The binder covered a strongly basic surface of an HTH iclR-type domain-containing protein from Zavarzinia, made up of two helices and the strands and loops beside them. The binder itself was a helical miniprotein of 80 residues. All structures here were modelled, and each mutation's effect on binding was likewise calculated rather than measured.

Target sequence: MVTRSEEMDNSRLFTIHFLRFFLRASRQMTEAFDGDMEMAIIAQAVAISTVEALLRENNFKEEFRSLDAIVGTERQRGCNALSISQATGLPRETVRRKMLRLVEMDILIRRGKGDFIIRPGVVQGPIYRALYQDIAVMAARMFGDCLDDGIFNLVGKTST

Starting binder: MTPEERAIDLALSAIETSEGMSEEEKRADLEQVGRELVEILGPELGSRFHARFAEYLAENPDVEVEAAHPELLRIMRELQ

Backbone model:
């Protein structure tokens, strides 16, 4: 288990490591969505929302550990602009407009009135697969820097 | 985007997102839409459009977005 150190106030050092990660990841995400950060945020919110129920299933990690595993239409729970607006803090009408744009870009599928999912297979495409793999490397670097600076600590079991 | 266009988009989004809501949830959402319309259009035009939108929905309870769009445009023009 990783915990924050209680011995010292590392808030500036943590903030620097987190912001470096966040800004780099955000830049790549925005570039993947034609320079539109709102569309990037909305697409990520839809992706998480449509698998929220699936995350609770006992076999999720076994079946969907890898980004190569496709989540089919029947496994996704549809979402709408109101729920995504609540998740992102963006105005409902902005979210609706950009979700429809994401359908035009073939990233989302509109299955019906207020029923959107991620198009199966789009995440496995070379752009988005590489994007999420790069973000994982950036996150690992951030956590490594936090461990090196003593900002985070690994909590081991008490030996008996 | 003009305030009027934003208000039309909001009304259309409310119609679309009402799918599956209970009557209680629809009433609460319509009140929230009214507050947002006042923010977009100001207190006078926003309140008047909200009232006309509520009346329209009462008269057309299962309206589709595509059918509602020209009617909401007409309502907005009448209020200006």
């Amino acid at each position: 288990m990783v915990t924050r150190s209680e011995e010292m106030d590392n808030s500036r050092l943590f903030t620097i490591h987190f912001l470096r990660f966040f800004l780099r990841a955000s830049r790549q995400m925005t570039e993947a969505f034609d320079g539109d950060m709102e569309m990037a945020i909305i697409a990520q919110a839809v992706a998480i929302s449509t698998v929220e129920a699936l995350l609770r299933e006992n076999n999720f990690k076994e079946e969907f550990r890898s980004l190569d595993a496709i989540v089919g239409t029947e496994r996704q729970r549809g979402c709408n602009a109101l729920s995504i607006s609540q998740a992102t803090g963006l105005p409902r009408e902005t979210v609706r407009r950009k979700m429809l744009r994401l359908v035009e870009m073939d990233i989302l599928i509109r299955r019906g009135k207020g029923d959107f999912i991620i198009r199966p297979g789009v995440v496995q495409g070379p752009i988005y697969r590489a994007l999420y793999q790069d973000i994982a490397v950036m996150a690992a670097r951030m956590f490594g820097d936090c461990l090196d600076d003593g900002i985070f600590n690994l909590v081991g079991k008490t030996s008996t | 985007m003009t305030p009027e266009e934003r208000a039309i988009d909001l009304a259309l989004s409310a119609i679309e997102t009402s799918e599956g809501m209970s009557e209680e949830e629809k009433r609460a959402d319509l009140e929230q839409v009214g507050r947002e319309l006042v923010e977009i259009l100001g207190p006078e035009l926003g309140s008047r459009f909200h009232a006309r939108f509520a009346e329209y929905l009462a008269e057309n309870p299962d309206v589709e977005v595509e059918a509602a769009h020209p009617e909401l445009l007409r309502i907005m023009r009448e209020l200006q």

At the start, the binder's first helix ran across the target from Glu93 and Arg97, past Arg92 and Arg96, to Asn80, Ala81 and Leu82. The second helix reached Arg92, and a loop met Lys113. Each mutant was made from, and compared with, the best design so far, called the template.

## Asp29 to Asn

Asp29, in the binder's second helix, formed a salt bridge with the target's Arg92. Changing it to Asn was predicted to impair binding severely, and the template was kept. The mutant could not be placed reliably on the target. Asn is nearly the same shape as Asp, so the missing charge was the likely cause.

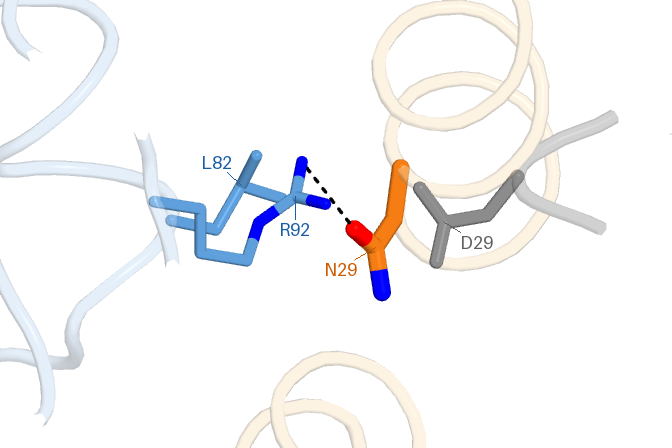
Binder Asp29 to Asn beside Leu82 and Arg92, with the old side chain gray, the new one orange and target residues blue. Only one of the repeated predictions is pictured each time, with dashes for its possible hydrogen bonds; some don't hold up in repeat predictions, and the text doesn't count them.

## Glu64 to Asp

Glu64, in a binder loop, only grazed the target's Lys113. Shortening it to Asp left predicted binding essentially unchanged, and the template stood. Asp was just as marginal a contact. Elsewhere, binder Leu10 lost its packing against target Glu93 at no evident cost.

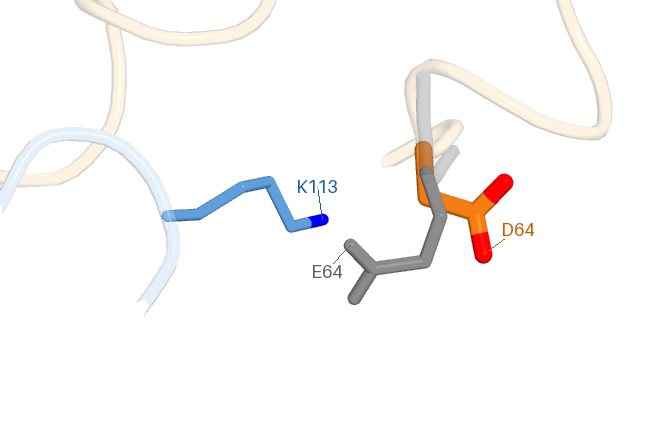
Glu64 to Asp, with the target's Lys113.

## Glu19 to Tyr

Binder Glu19, in the loop after the first helix, also brushed the target's Lys113. With Tyr here, predicted binding was about the same, and Glu was retained. The ring did pack against the lysine, but leaning on so flexible a side chain probably offered little.

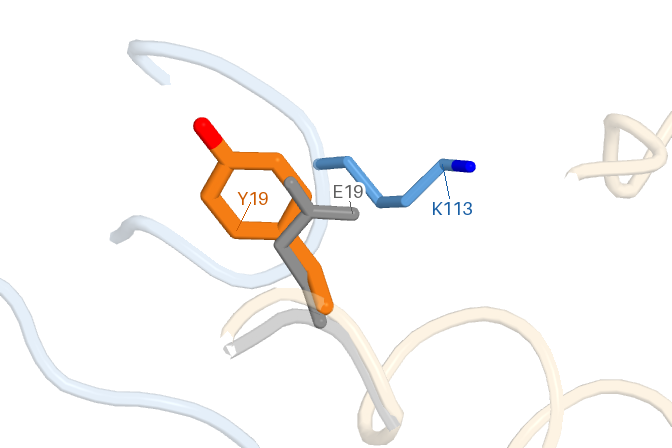
Glu19 to Tyr near target Lys113.

## Leu10 to Ala

Leu10, on the binder's first helix, packed against the target's Glu93. Trimming it to Ala was predicted to destabilize the complex greatly, so Leu stayed. No dependable binding mode emerged. The Glu93 contact alone hardly explains this, since an earlier mutant had lost it harmlessly; the leucine's bulk may also have supported the binder's own helices.

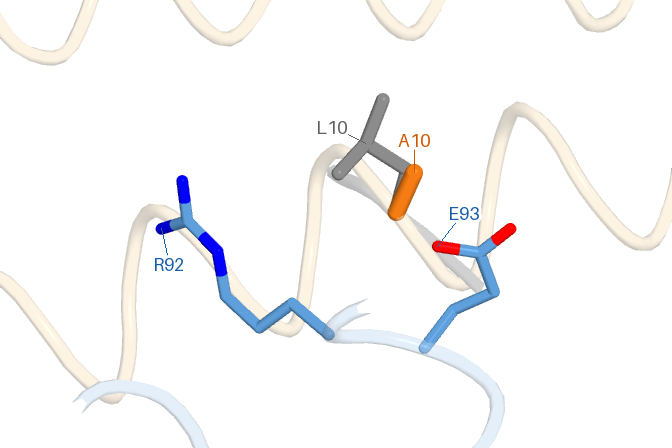
Leu10 to Ala, with Arg92 and Glu93 of the target.

## Glu19 to His

Binder Glu19, still at the fringe of target Lys113, was next changed to His. Predicted binding hardly moved, and the template was kept. His made no persistent contact with the target, although binder Glu64 now packed on Lys113. The original glutamate apparently contributed little.

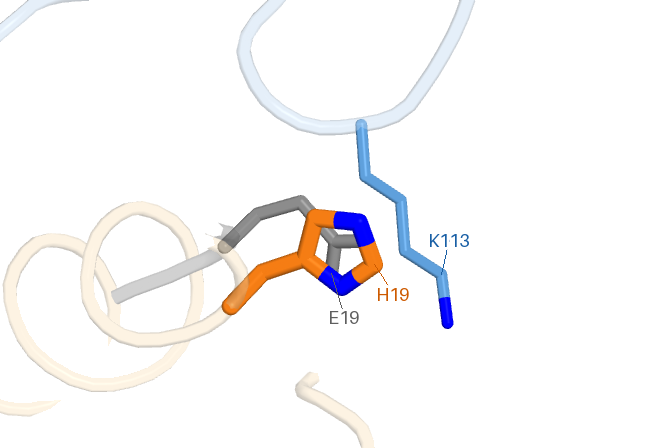
Glu19 to His, shown with target Lys113.

## Glu19 to Asn

The same binder glutamate, with its glancing contact to target Lys113, was replaced by Asn. This was predicted to improve binding, and the mutant became the template. Asn19 packed on Lys113 and hydrogen-bonded to its backbone, while binder Glu16 gained a hydrogen bond to the backbone of target Gly114. A short amide may have fitted the main chain of this loop better than Glu or either ring.

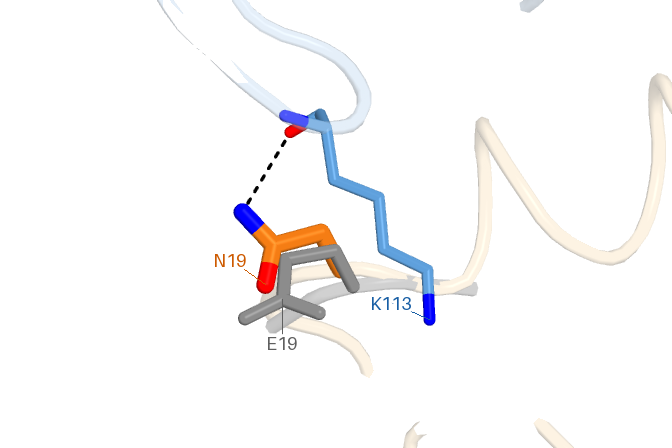
Glu19 to Asn beside the target's Lys113.

## Ser13 to Ala

Ser13, on the binder's first helix, packed against the target's Arg92 and Arg96. With Ala in its place, predicted binding was improved, and the mutation was carried forward. Ala touched the same arginines. Around target Lys113, binder Glu64 gained a salt bridge, while Asn19 lost its contacts and Val63 its backbone hydrogen bond. Ala favors helices and has no hydroxyl to bury, which plausibly suited this snug site.

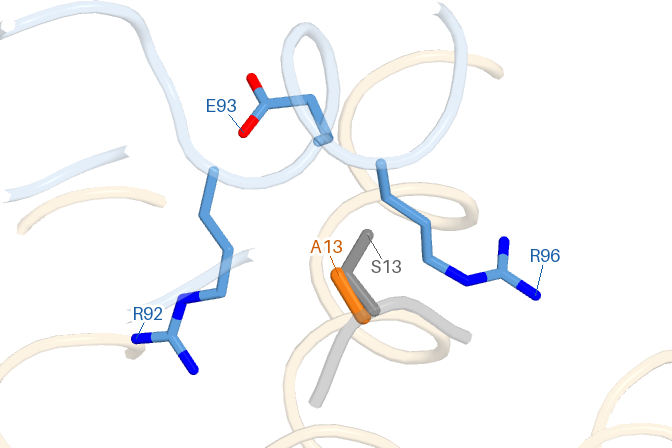
Ser13 to Ala, with target Arg92, Glu93 and Arg96.

## Thr17 to Ser

Thr17, at the end of the binder's first helix, packed on target Asn80, Ala81, Leu82 and Arg92, and hydrogen-bonded to the arginine. Substituting Ser made no clear difference to predicted binding, so Thr stayed. Ser touched only Leu82, but hydrogen-bonded to its backbone. Binder Asn19 recovered its Lys113 contacts, Leu10 reached Arg92, and Glu64 lost its salt bridge. The gains and losses may simply have cancelled.

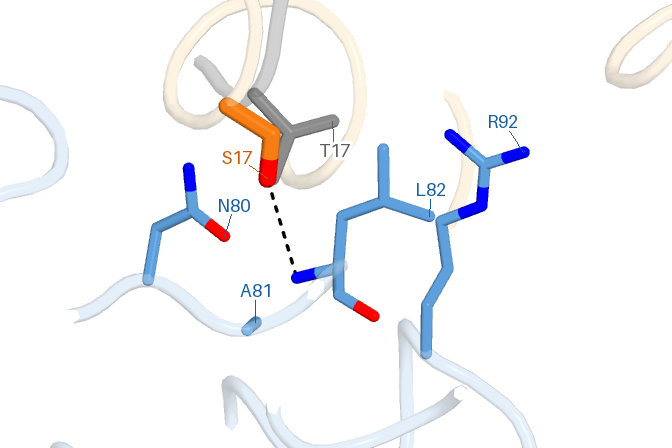
Thr17 to Ser, with target Asn80, Ala81, Leu82 and Arg92.

## Glu64 to Lys

Binder Glu64, salt-bridged to target Lys113 in this template, was changed to Lys. Despite the charge reversal, predicted binding was unchanged, and the template stood. The new lysine scarcely reached Lys113, and binder Glu16 added packing on Arg96. The salt bridge was probably too exposed to be worth much.

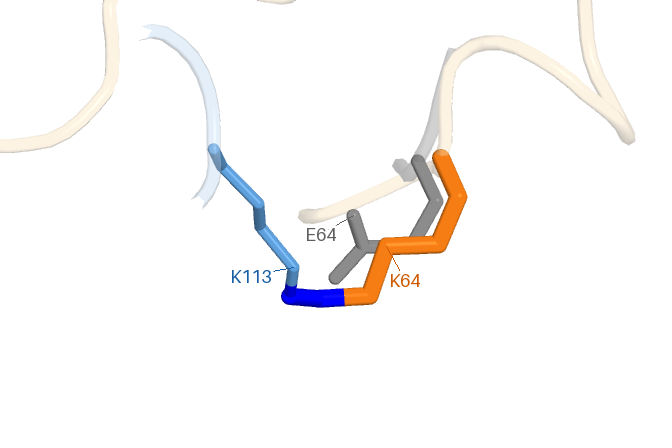
Glu64 to Lys near target Lys113.

## Thr17 to Asp

Binder Thr17, lying against target Asn80, Ala81 and Leu82 and hydrogen-bonded to Arg92, was changed to Asp. The mutation was predicted to stabilize the complex and entered the template. Asp kept all four neighbors, formed a salt bridge with Arg92 and hydrogen-bonded to the backbone of Ala81 and Leu82. Those two residues begin a helix, where free amide groups welcome a carboxylate, and this likely explains the gain.

Elsewhere, binder Glu16 added packing on Phe116 and a main-chain hydrogen bond with Gly114. Leu10 shifted from Glu93 to Arg92, and Glu64 lost its salt bridge.

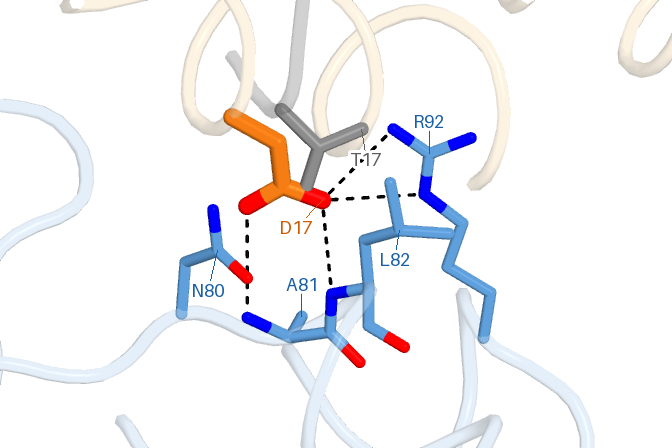
Thr17 to Asp among target Asn80, Ala81, Leu82 and Arg92.

## Asn19 to Glu

Binder Asn19, by now again packed on target Lys113 and bonded to its backbone, was returned to Glu. Predicted binding stayed about level, and Asn was retained. Glu kept the packing without the hydrogen bond. Binder Asp9 and Leu12 gained contacts with Arg96, while Glu16 lost its salt bridge there and its main-chain bond with Gly114, and Ala13 left Arg92. The earlier advantage of Asn seems to have depended on context.

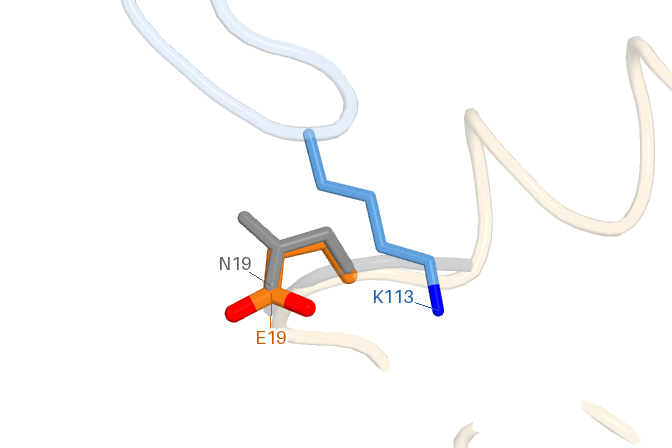
Asn19 to Glu, with the target's Lys113.

## Ala13 to Phe

Binder Ala13, resting against target Arg92 and Arg96, was enlarged to Phe. Predicted binding was sharply reduced, and the template was kept. The mutant found no convincing position on the target. With Ser tolerated and Ala preferred, the simplest reading is that the ring had no room.

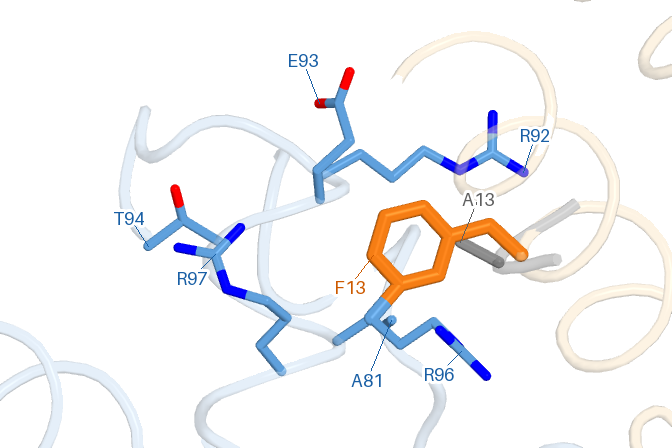
Ala13 to Phe, with target Ala81, Arg92, Glu93, Thr94, Arg96 and Arg97.

## Asp17 to Ile

Binder Asp17, which held target Arg92 and the backbone of Ala81 and Leu82, was changed to Ile. This was predicted to impair binding heavily, so Asp remained. Ile merely packed on Asn80 and Leu82. Binder Glu16 and Asn19 also lost contacts, and a new salt bridge from Glu36 to Arg92 did not compensate. Unlike Asp, Thr and Ser, Ile has no side-chain oxygen, and it probably left the site's donors unsatisfied.

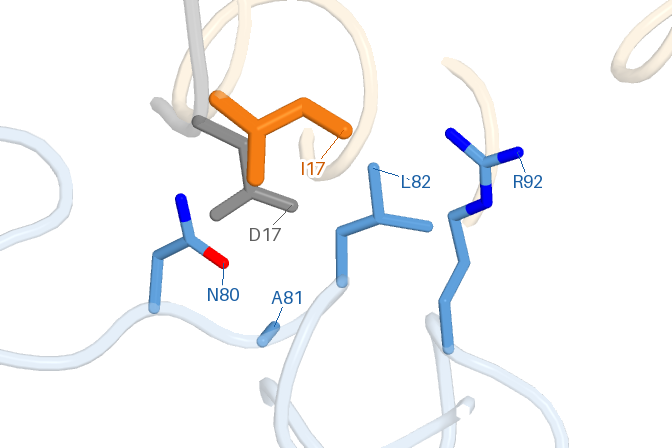
Asp17 to Ile, with target Asn80, Ala81, Leu82 and Arg92.

## Ile15 to Met

Ile15, on the binder's first helix, made only slight contact with target Lys113. Met neither raised nor lowered predicted binding appreciably and was not adopted. It remained just as peripheral, which probably explains the tolerance. Binder Glu66 gained a salt bridge with Arg110, while Ala13, Glu16 and Val63 each gave up a contact.

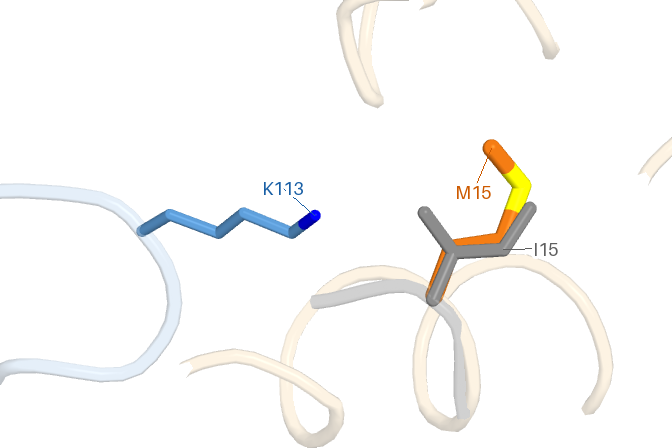
Ile15 to Met near target Lys113.

## Asp17 to Pro

Binder Asp17, with its bonds to target Ala81, Leu82 and Arg92, was next replaced by Pro. The complex was predicted to be strongly destabilized, and the template stood. Pro touched only Lys113, and binder Glu16 lost its hold on Gly114 and Phe116, although Met21 reached Leu82 and Glu36 paired with Arg92. Besides lacking a polar side chain, proline may have distorted the end of the helix.

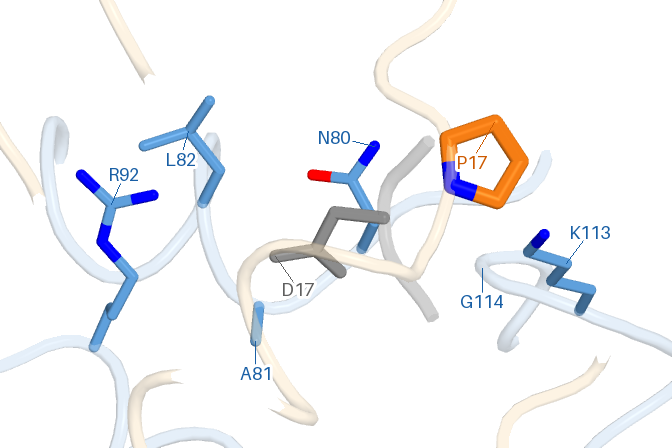
Asp17 to Pro, with target Asn80, Ala81, Leu82, Arg92, Lys113 and Gly114.

## Asp9 to Glu

Asp9, on the binder's first helix, packed on target Glu93 and formed a salt bridge with Arg97. Lengthening it to Glu preserved predicted binding, and Asp was kept. Glu still touched Glu93 but paired with Arg96 instead, apparently an even trade of arginines.

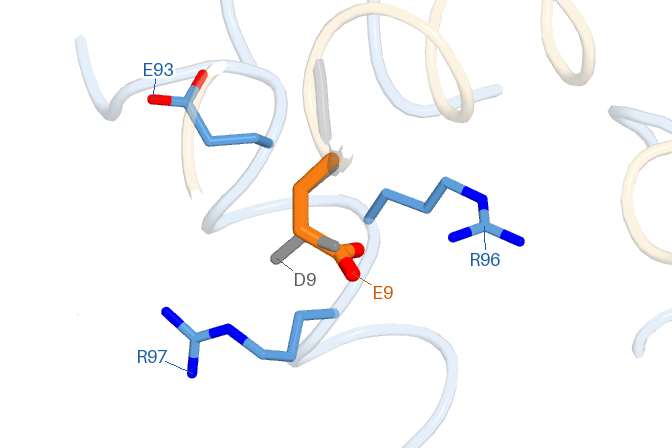
Asp9 to Glu, with target Glu93, Arg96 and Arg97.

## Val63 to Trp

Val63, in a binder loop, hydrogen-bonded through its backbone to target Lys113 in this template. With Trp, predicted binding was much the same, and the template was retained. The bond survived, as one might expect of a main-chain contact. New links from binder Ser18 to Lys113 and Glu66 to Arg110 brought no evident benefit.

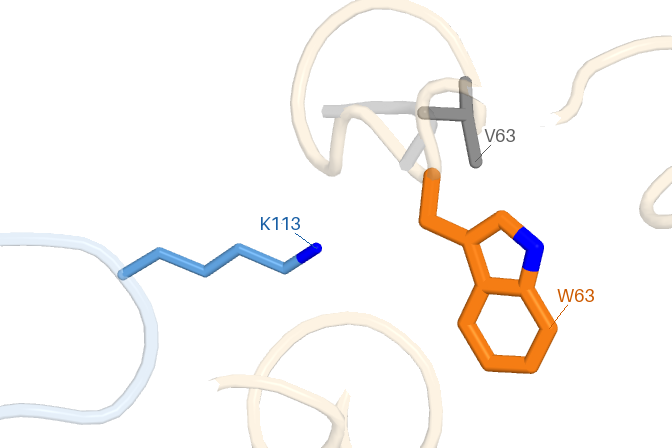
Val63 to Trp beside target Lys113.

## Glu16 to His

Glu16, on the binder's first helix, formed salt bridges with target Arg96 and Arg110, packed on Lys113, Gly114 and Phe116, and hydrogen-bonded to the Gly114 backbone. Changing it to His was predicted to impair binding greatly, so Glu stayed. His kept the Gly114 bonds and much of the packing, and hydrogen-bonded to Arg110, but both salt bridges were gone. That points to charge as the main requirement.

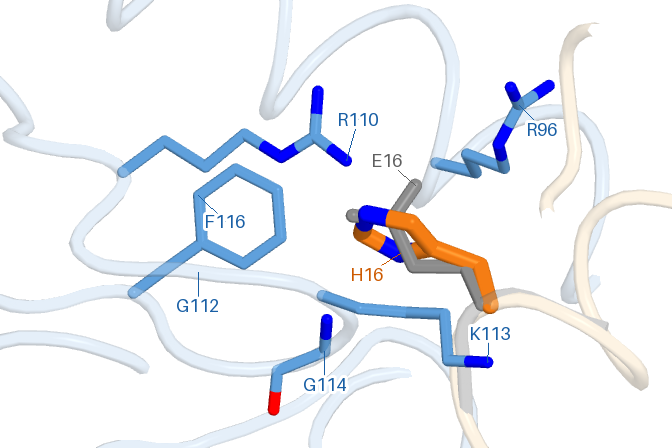
Glu16 to His, with target Arg96, Arg110, Gly112, Lys113, Gly114 and Phe116.

## The final design

The best design carried three mutations: Ser13 to Ala, Thr17 to Asp and Glu19 to Asn. Its predicted binding was far better than that of the starting binder, and its interface was modelled with confidence.

Final binder: MTPEERAIDLALAAIEDSNGMSEEEKRADLEQVGRELVEILGPELGSRFHARFAEYLAENPDVEVEAAHPELLRIMRELQ

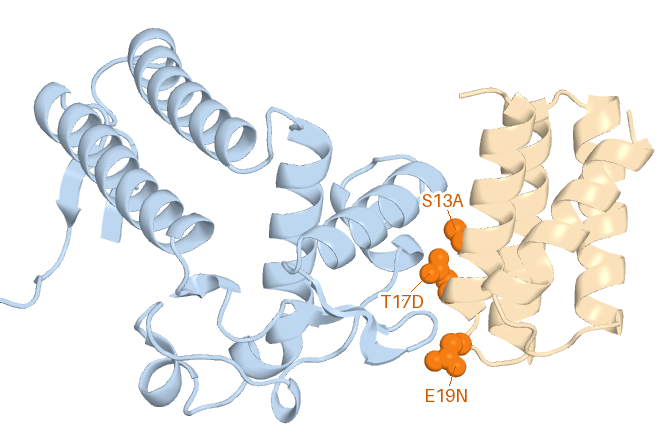
The final complex, with the target pale blue, the binder pale orange and side chains that differ from the start as orange spheres.

## What this target wants

The predictions favored well-placed carboxylates on the binder: Glu16 between the target's Arg96 and Arg110, Asp29 against Arg92, and Asp17 joining Arg92 to the backbone of Ala81 and Leu82. They also favored a very small side chain at binder position 13, preferably Ala, and the bulk of Leu at 10. Asn at 19 helped in one setting, and either acid served at 9.

The changes to avoid, by the same predictions, were removing the charge at 16 or 29, putting Ile or Pro at 17, crowding 13 with a ring and shrinking 10 to Ala. Binder positions 15, 63 and 64, around the target's Lys113, tolerated the substitutions tried but gained nothing in predicted binding.